The target is shikimate kinase from Bacillota.

Target sequence: MKNIILIGMPASGKSTAGVLLAKTVGYGFIDSDLLIQNQQKRLLCEIIEREGAEKFIEIEENVNGALWAERCVVATGGSVVYGERAMKHLKELGTVVYLELSLAEVERRLKNIARRGVVMRRQGETLAELYAERAPLYEKYADATVACDGLGLEETVRAIAAAVGL

Starting nanobody sequence: QVQLVESGGALVQPGGSLRLSCAASGFTLRIYTMRWYRQAPGKEREWVAGITSRTRRKSYEDSVEGRFTISRDDARNTVYLQMNSLKPEDTAVYYCAAVAFVGDLGIVYYWGQGTQVTVSS

Folding the sequences together gives this model.
């Protein structure tokens, strides 16, 4: 049984659906952002703030590129797709499933998170640029895509399981 | 030492063209979405154009679309703004900025010092 690797935009449900999927199919669960924090002994925001974007991407690529797992659902960070070496490794480790949301649906879901909404507004059209930057990369690396617009959590988990033949 | 340096600003007649350059040193452009902004005297700095880092998607403010073209050359570590059909309203100091999208955040990491563009008859 190969692992299930989840990629996607913020609010796509990678961690939430990933945990429930792992419980439902009897898999383990790994959040690669937590692996980064544990290795670095710092929060992601501390790494980004103190060492900058280039160093964070390097650390993220190294952690995901060295990850070993068996029978796990792996939730990845939104920027993991910037690391070509990491993505090659993850595709060998398991089936990469893109939890796809339209830009409108990402915007809708993020409006319910006041702190994230404030950050996004401070950076201008950041969400649209983020989407334009990342959606093609998620599509490029995906082995399977689950269209998540309009799906609740349980529906999302079922769709992921179906996409990987479980 | 990290910096962005704009160049190419000049005095031009209405209808003329200019090409602005923004050269990065001390870091590479590869991971950054690059933006051009402008600020006319007594006005707020306003966004003009952007180009994403990996997908190269270009976007423009409505008043410059069709006249301005943003481009990037990551091998030369430089971003450009080709400005055609210039109008007096385009008179401003033009700034470039580098934005990184890491995790769920977009952060403007670097600003240039600006280059003056003056369009006068």
């Amino acid at each position: 049984m190969k692992n299930i690797i989840l990629i996607g935009m913020p609010a796509s449900g990678k961690s939430t659906a990933g945990v429930l999927l792992a419980k439902t199919v009897g898999y383990g669960f790994i959040d690669s952002d937590l692996l980064i924090q544990n290795q670095q002994k710092r929060l992601l925001c501390e790494i980004i703030e103190r060492e900058g974007a280039e160093k964070f991407i390097e650390i993220e690529e190294n952690v995901n590129g060295a990850l070993w797992a068996e029978r796990c659902v792996v939730a990845t960070g939104g920027s993991v797709v910037y690391g070509e070496r990491a993505m090659k490794h993850l595709k060998e480790l398991g089936t990469v499933v893109y939890l796809e949301l339209s830009l409108a649906e990402v915007e809708r879901r993020l409006k319910n998170i006041a702190r994230r909404g404030v950050v996004m507004r401070r950076q201008g059209e950041t969400l649209a640029e983020l989407y334009a930057e990342r959606a093609p990369l998620y599509e490029k690396y995906a082995d399977a895509t689950v269209a998540c617009d309009g799906l609740g959590l349980e529906e999302t988990v079922r769709a992921i399981a179906a996409a990987v033949g479980l | 030492q990290v910096q962005l340096v704009e160049s190419g600003g000049a005095l031009v007649q209405p209808g003329g063209s200019l090409r602005l350059s923004c050269a990065a040193s001390g870091f590479t452009l590869r991971i950054y979405t690059m933006r051009w902004y402008r600020q006319a005297p007594g006005k707020e700095r306003e966004w003009v154009a952007g180009i994403t880092s990996r997908t190269r998607r270009k976007s423009y403010e409505d008043s410059v679309e069709g006249r301005f073209t943003i481009s990037r050359d990551d091998a030369r570590n430089t971003v450009y703004l080709q400005m055609n059909s210039l109008k007096p309203e385009d008179t401003a100091v033009y700034y470039c900025a580098a934005v990184a999208f890491v995790g769920d955040l977009g952060i403007v990491y670097y600003w240039g010092q600006g280059t003056q563009v003056t369009v006068s008859s």

All structures and effects on binding here are computed, not measured, and reflect how a structure prediction model rates the interface.

What happens when the nanobody's CDR3 takes the swaps F101Y and D104W?

Predicted binding is reduced, so the starting sequence remains the working design. Binder F101 rests against target T126, E129 and L130, and binder D104 against target P10. An added hydroxyl or a bulky indole might crowd these sites, but the variant cannot be placed reliably enough to tell.

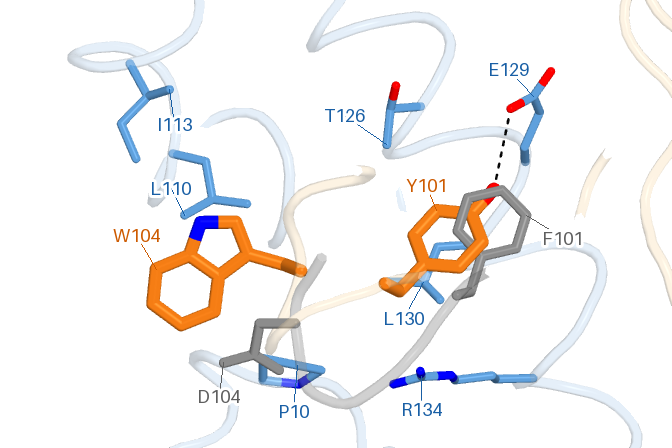
D104W and F101Y near target P10, T126, E129, L130 and R134, with old side chains gray, new ones orange and target residues blue. Dashes in these pictures mark polar contacts in a single prediction; the text counts only contacts that most of the models share.

How does the design respond to R57K in CDR2 with L105I in CDR3?

It is inferior by the score, and neither swap is kept. Binder R57 lies against target A132, while binder L105 only grazes target V119. Both changes are chemically mild, and with no dependable model of the new complex, the contacts do not explain the decline.

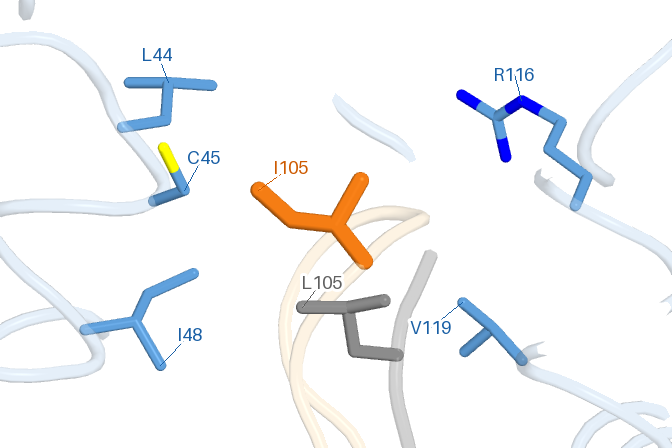
L105I, overlaid on the earlier pose, near target L44, I48 and V119.

What follows from R35Y in CDR1 and R54D in CDR2?

Predicted affinity is lower, and the start stays in place. Binder R35 and R54 form salt bridges with target E129 and E133, respectively. The variant's position is uncertain, but removing positive charge and adding a carboxylate plausibly suits this acidic helix poorly.

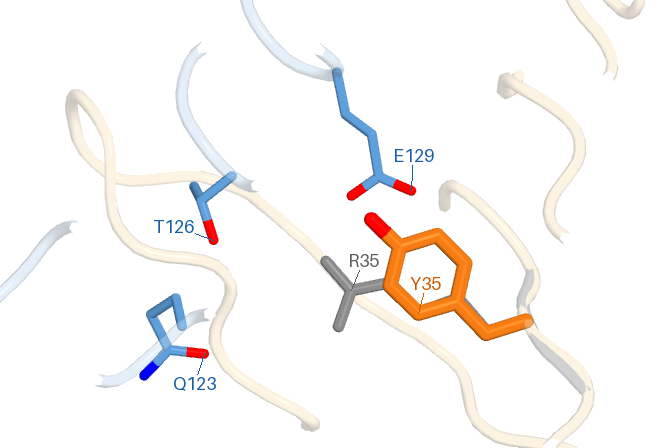
R35Y, overlaid on the earlier pose, with target Q123, T126 and E129.

What do R35Q, S53P and R57Y do together?

The modelled interface improves, and this becomes the working design. Binder Q35 holds target E129 by a hydrogen bond in place of the salt bridge, and binder Y57 keeps the contact with target A132. Binder P53 packs against target E133 where serine made hydrogen bonds, while its neighbours T52 and T55 gain hydrogen bonds to that glutamate. Proline may steady CDR2 in a helpful shape, though no swap is tested alone.

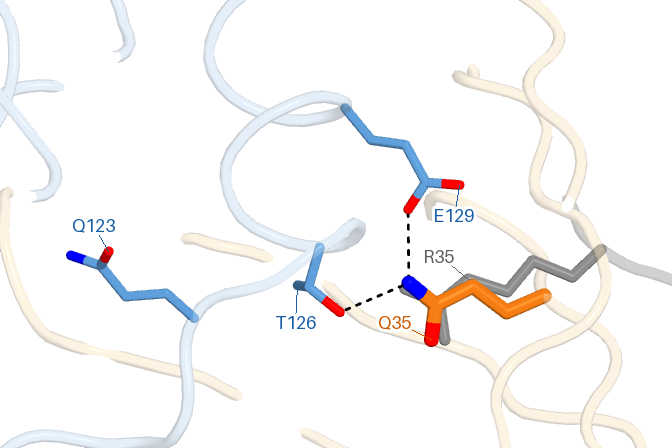
R35Q beside target Q123, T126 and E129.

Starting from that design, how do P53S, R54I and G103S fare?

Predicted binding is sharply reduced, and the swaps are dropped. Isoleucine cannot reproduce the salt bridge from binder R54 to target E133. Binder G103 hydrogen-bonds through its backbone to target S79 and R134, where a side chain might be awkward. No trustworthy structure emerges to separate these possibilities.

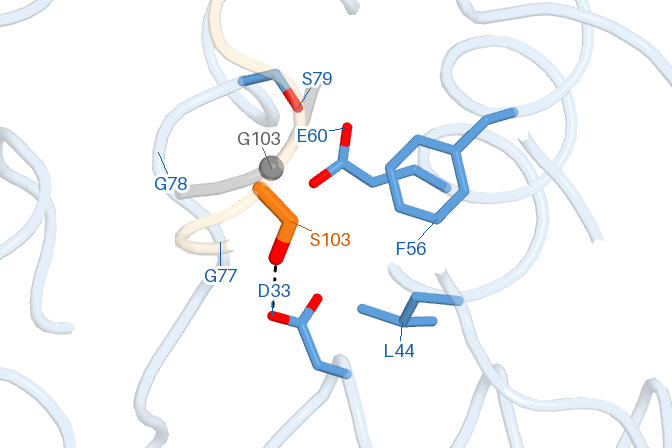
G103S among target F56, G77, G78 and S79.

What is the effect of P53A with Y109R?

The variant is far inferior by the score, leaving the working design as it is. Before the swaps, binder P53 touches target E133 and binder Y109 leans on target R121. Alanine could loosen CDR2, and arginine could be repelled by target R121, but the new contacts cannot be read with confidence.

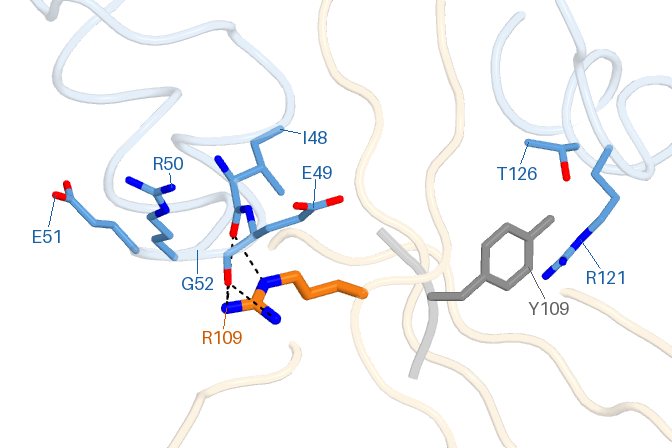
Y109R near target E49, E51, G52 and R121.

How does a round with Q35R and Y109D turn out?

Predicted affinity is higher, and both swaps are carried forward. Binder R35 regains its salt bridge with target E129 and hydrogen-bonds to target T126, although binder S59 loses its hydrogen bond to that glutamate. Binder D109 gives up the tyrosine's contact with target R121 and finds no lasting partner. The restored charge pair is a likely contributor, but its share is not isolated.

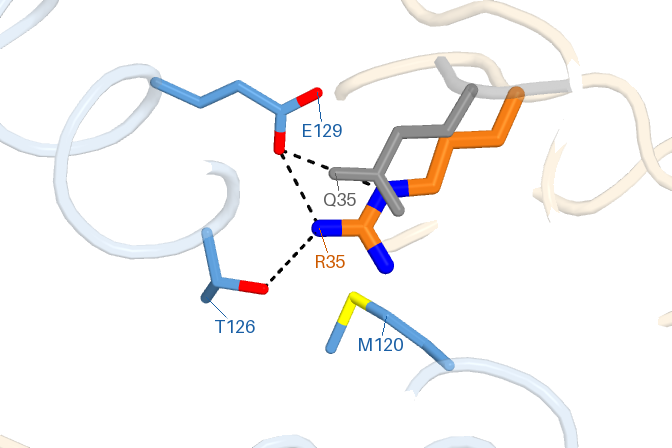
Q35R with target M120, T126 and E129.

What comes of T28R in CDR1 and S59Y in CDR2?

The modelled interface deteriorates greatly, so both are discarded. Binder residue 28 only brushes target E54 before and after, and binder Y59 lacks serine's faint contact with target E129. Elsewhere, binder R35 loses its hydrogen bond to target T126 and binder W47 leaves target E125, while binder T33 gains a hydrogen bond to target E133. These mixed shifts do not readily explain so large a drop.

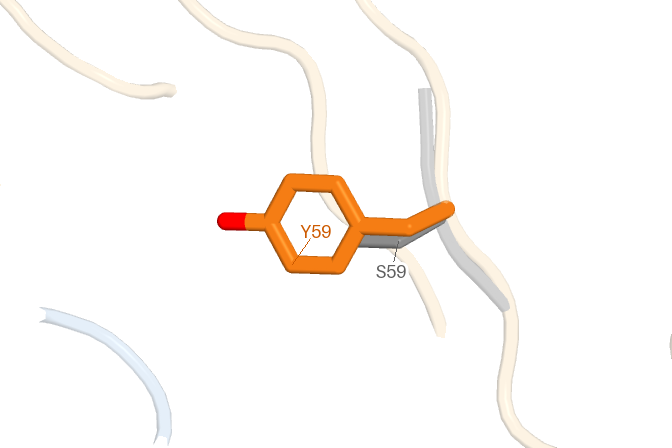
S59Y, with the old binder overlaid on the new pose and no target residue near enough to draw.

Where do G50L and D104N leave the design?

They are predicted to diminish binding severely and are not retained. Binder L50 packs against target E129, which glycine hardly reached. Binder N104 keeps the hydrogen bond to the target G78 backbone but loses aspartate's salt bridge with target K14 and its contact with target P10. Asparagine is similar in size but neutral, suggesting that charge matters here, though the leucine may also carry a cost.

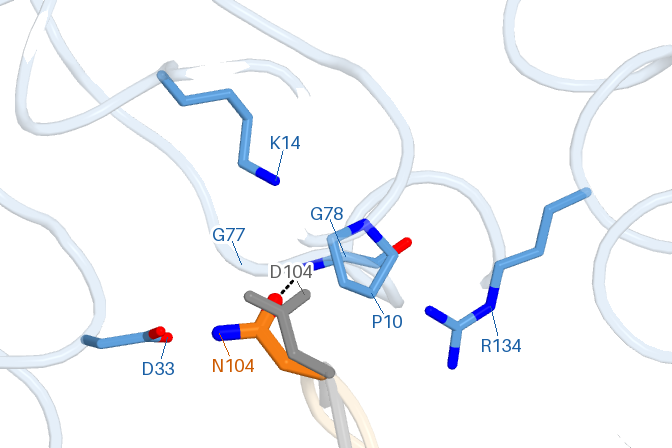
D104N near target P10, K14 and G78.

What if T52V, P53S and G103S are combined?

Predicted binding is reduced, and the working design stands. Binder S53 gains a hydrogen bond to target E133, but binder V52 no longer touches that residue, and binder T55 and the R54 backbone lose their hydrogen bonds to it. Binder S103 keeps the backbone bonds to target S79 and R134 and adds contact with target F56. The thinner network in CDR2 therefore seems the likelier cause.

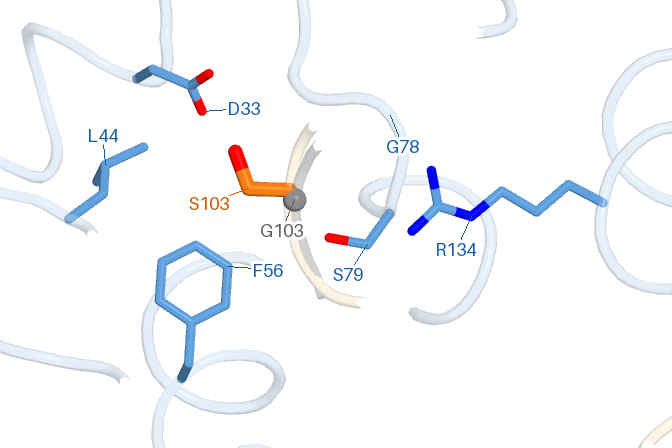
G103S with target F56, S79 and R134.

How do P53L and V102D affect the interface?

Predicted affinity is much lower, and neither is adopted. Binder V102 sits in a hydrophobic patch of target I48, A53, F56 and I57, where burying a carboxylate should be costly. Leucine also removes the rigid proline next to target E133. Both explanations are inferences, since the variant has no reliable placement.

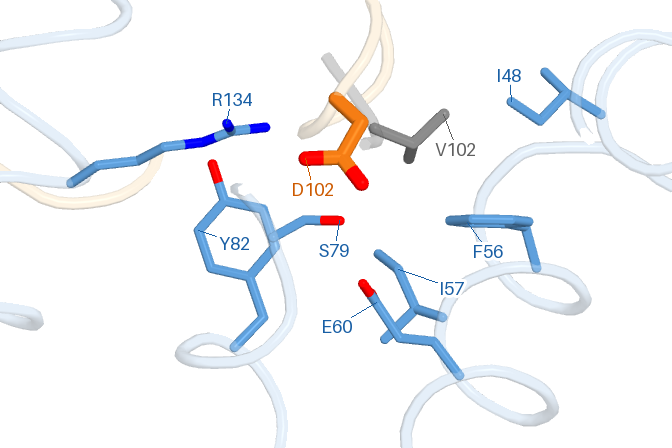
V102D, overlaid on the earlier pose, near target I48, F56 and I57.

What results from L29F in CDR1 and I107V in CDR3?

The pair is predicted to boost binding and joins the working design. Neither position makes a stable target contact, before or after. Nearby, binder T28 gains packing and a backbone hydrogen bond with target E54, while binder I31 loses contact with target A53. The benefit may be indirect, through loop shape, and cannot be assigned to either swap.

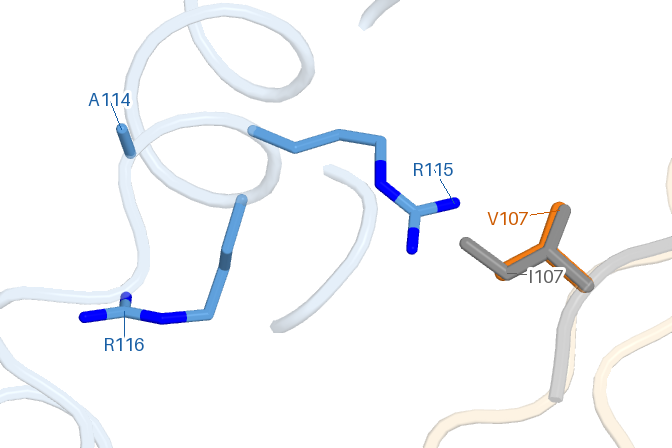
I107V with target A114, R115 and R116.

How does this design take T52V, R54I and G103S?

The result is far inferior by the score and is set aside. Binder T52 hydrogen-bonds to target E133, while binder R54 forms a salt bridge with it and rests on target Y82. Valine and isoleucine side chains cannot supply those polar interactions. That may explain the loss, but the new complex is too uncertain to confirm it or to clear G103S.

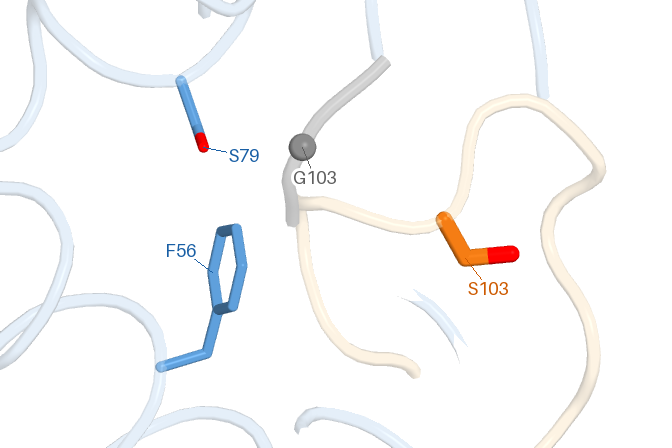
G103S, overlaid on the earlier pose, beside target F56 and S79.

What does a round with T28Y and D104L bring?

The modelled interface deteriorates markedly, and the swaps are rejected. Binder Y28 keeps its packing and backbone bond with target E54 but lacks threonine's side-chain hydrogen bond. Binder L104 loses aspartate's hold on target P10, K14 and G78, and the adjacent binder G103 loses its bonds to target S79 and R134. A nonpolar residue at this polar site may unseat the tip of CDR3.

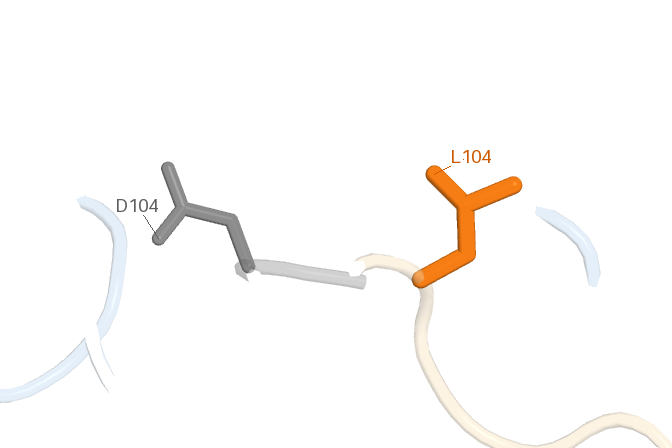
D104L, with the old binder overlaid on the new pose and no target residue within drawing range.

What happens when D104L is paired with Y32T instead?

Predicted binding is greatly reduced, so the working design is unchanged. Binder T32 loses tyrosine's hydrogen bond and packing with target E54, and binder T28 loses its backbone bond there. Binder L104 touches target P10 and L110 but forfeits the polar links to target K14 and G78, while binder F101 loses its backbone bond to target R134. Hydrophobic contact appears a poor substitute for aspartate, although both rounds with D104L also disturb CDR1.

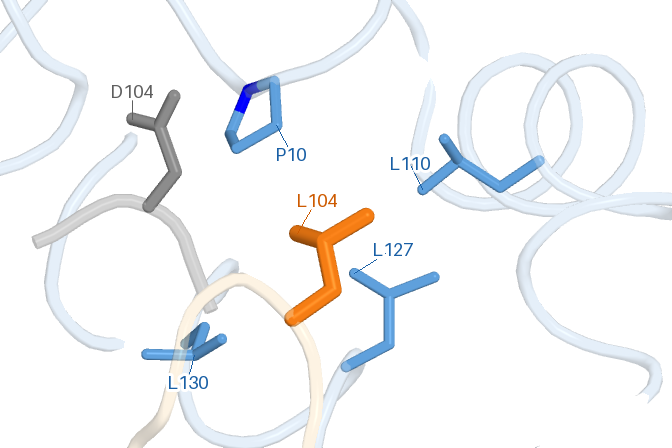
D104L, with the old binder overlaid on the new pose, near target P10, L110, L127 and L130.

The best design overall carries L29F, S53P, R57Y, I107V and Y109D, with its original R35 restored. It is far superior to the start by the score, and its interface is predicted with confidence.

Final sequence: QVQLVESGGALVQPGGSLRLSCAASGFTFRIYTMRWYRQAPGKEREWVAGITPRTRYKSYEDSVEGRFTISRDDARNTVYLQMNSLKPEDTAVYYCAAVAFVGDLGVVDYWGQGTQVTVSS

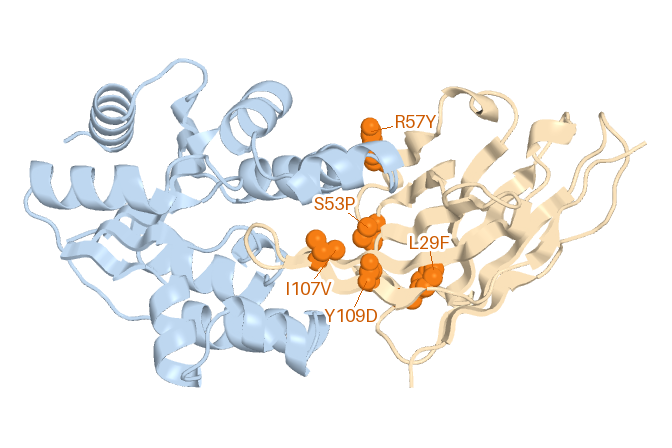
The whole final complex, with the target pale blue, the binder pale orange and side chains that differ from the start as orange spheres.

Against this target, the predictions favor positive charges and hydrogen-bond donors facing the acidic helix. Binder R35 pairs with target E129, and binder R54, T52 and T55 surround target E133, with the binder's P53 and Y57 packing alongside. In CDR1, they favor the hydroxyl-bearing binder T28 and Y32 next to target E54.

In CDR3, they favor aromatic binder F101 against target T126 and L130, and a small hydrophobic residue at binder position 102 for the patch around target F56. Binder G103 offers its backbone to target S79 and R134, and binder D104 supplies a negative charge for target K14.

Because the swaps always come in groups, lessons about single positions remain inferences. With that caution, the predictions argue against replacing binder R54 or D104, putting a charge at binder position 102, giving up the binder's P53 or G103, or removing the hydrogen bonds to target E54 and E133.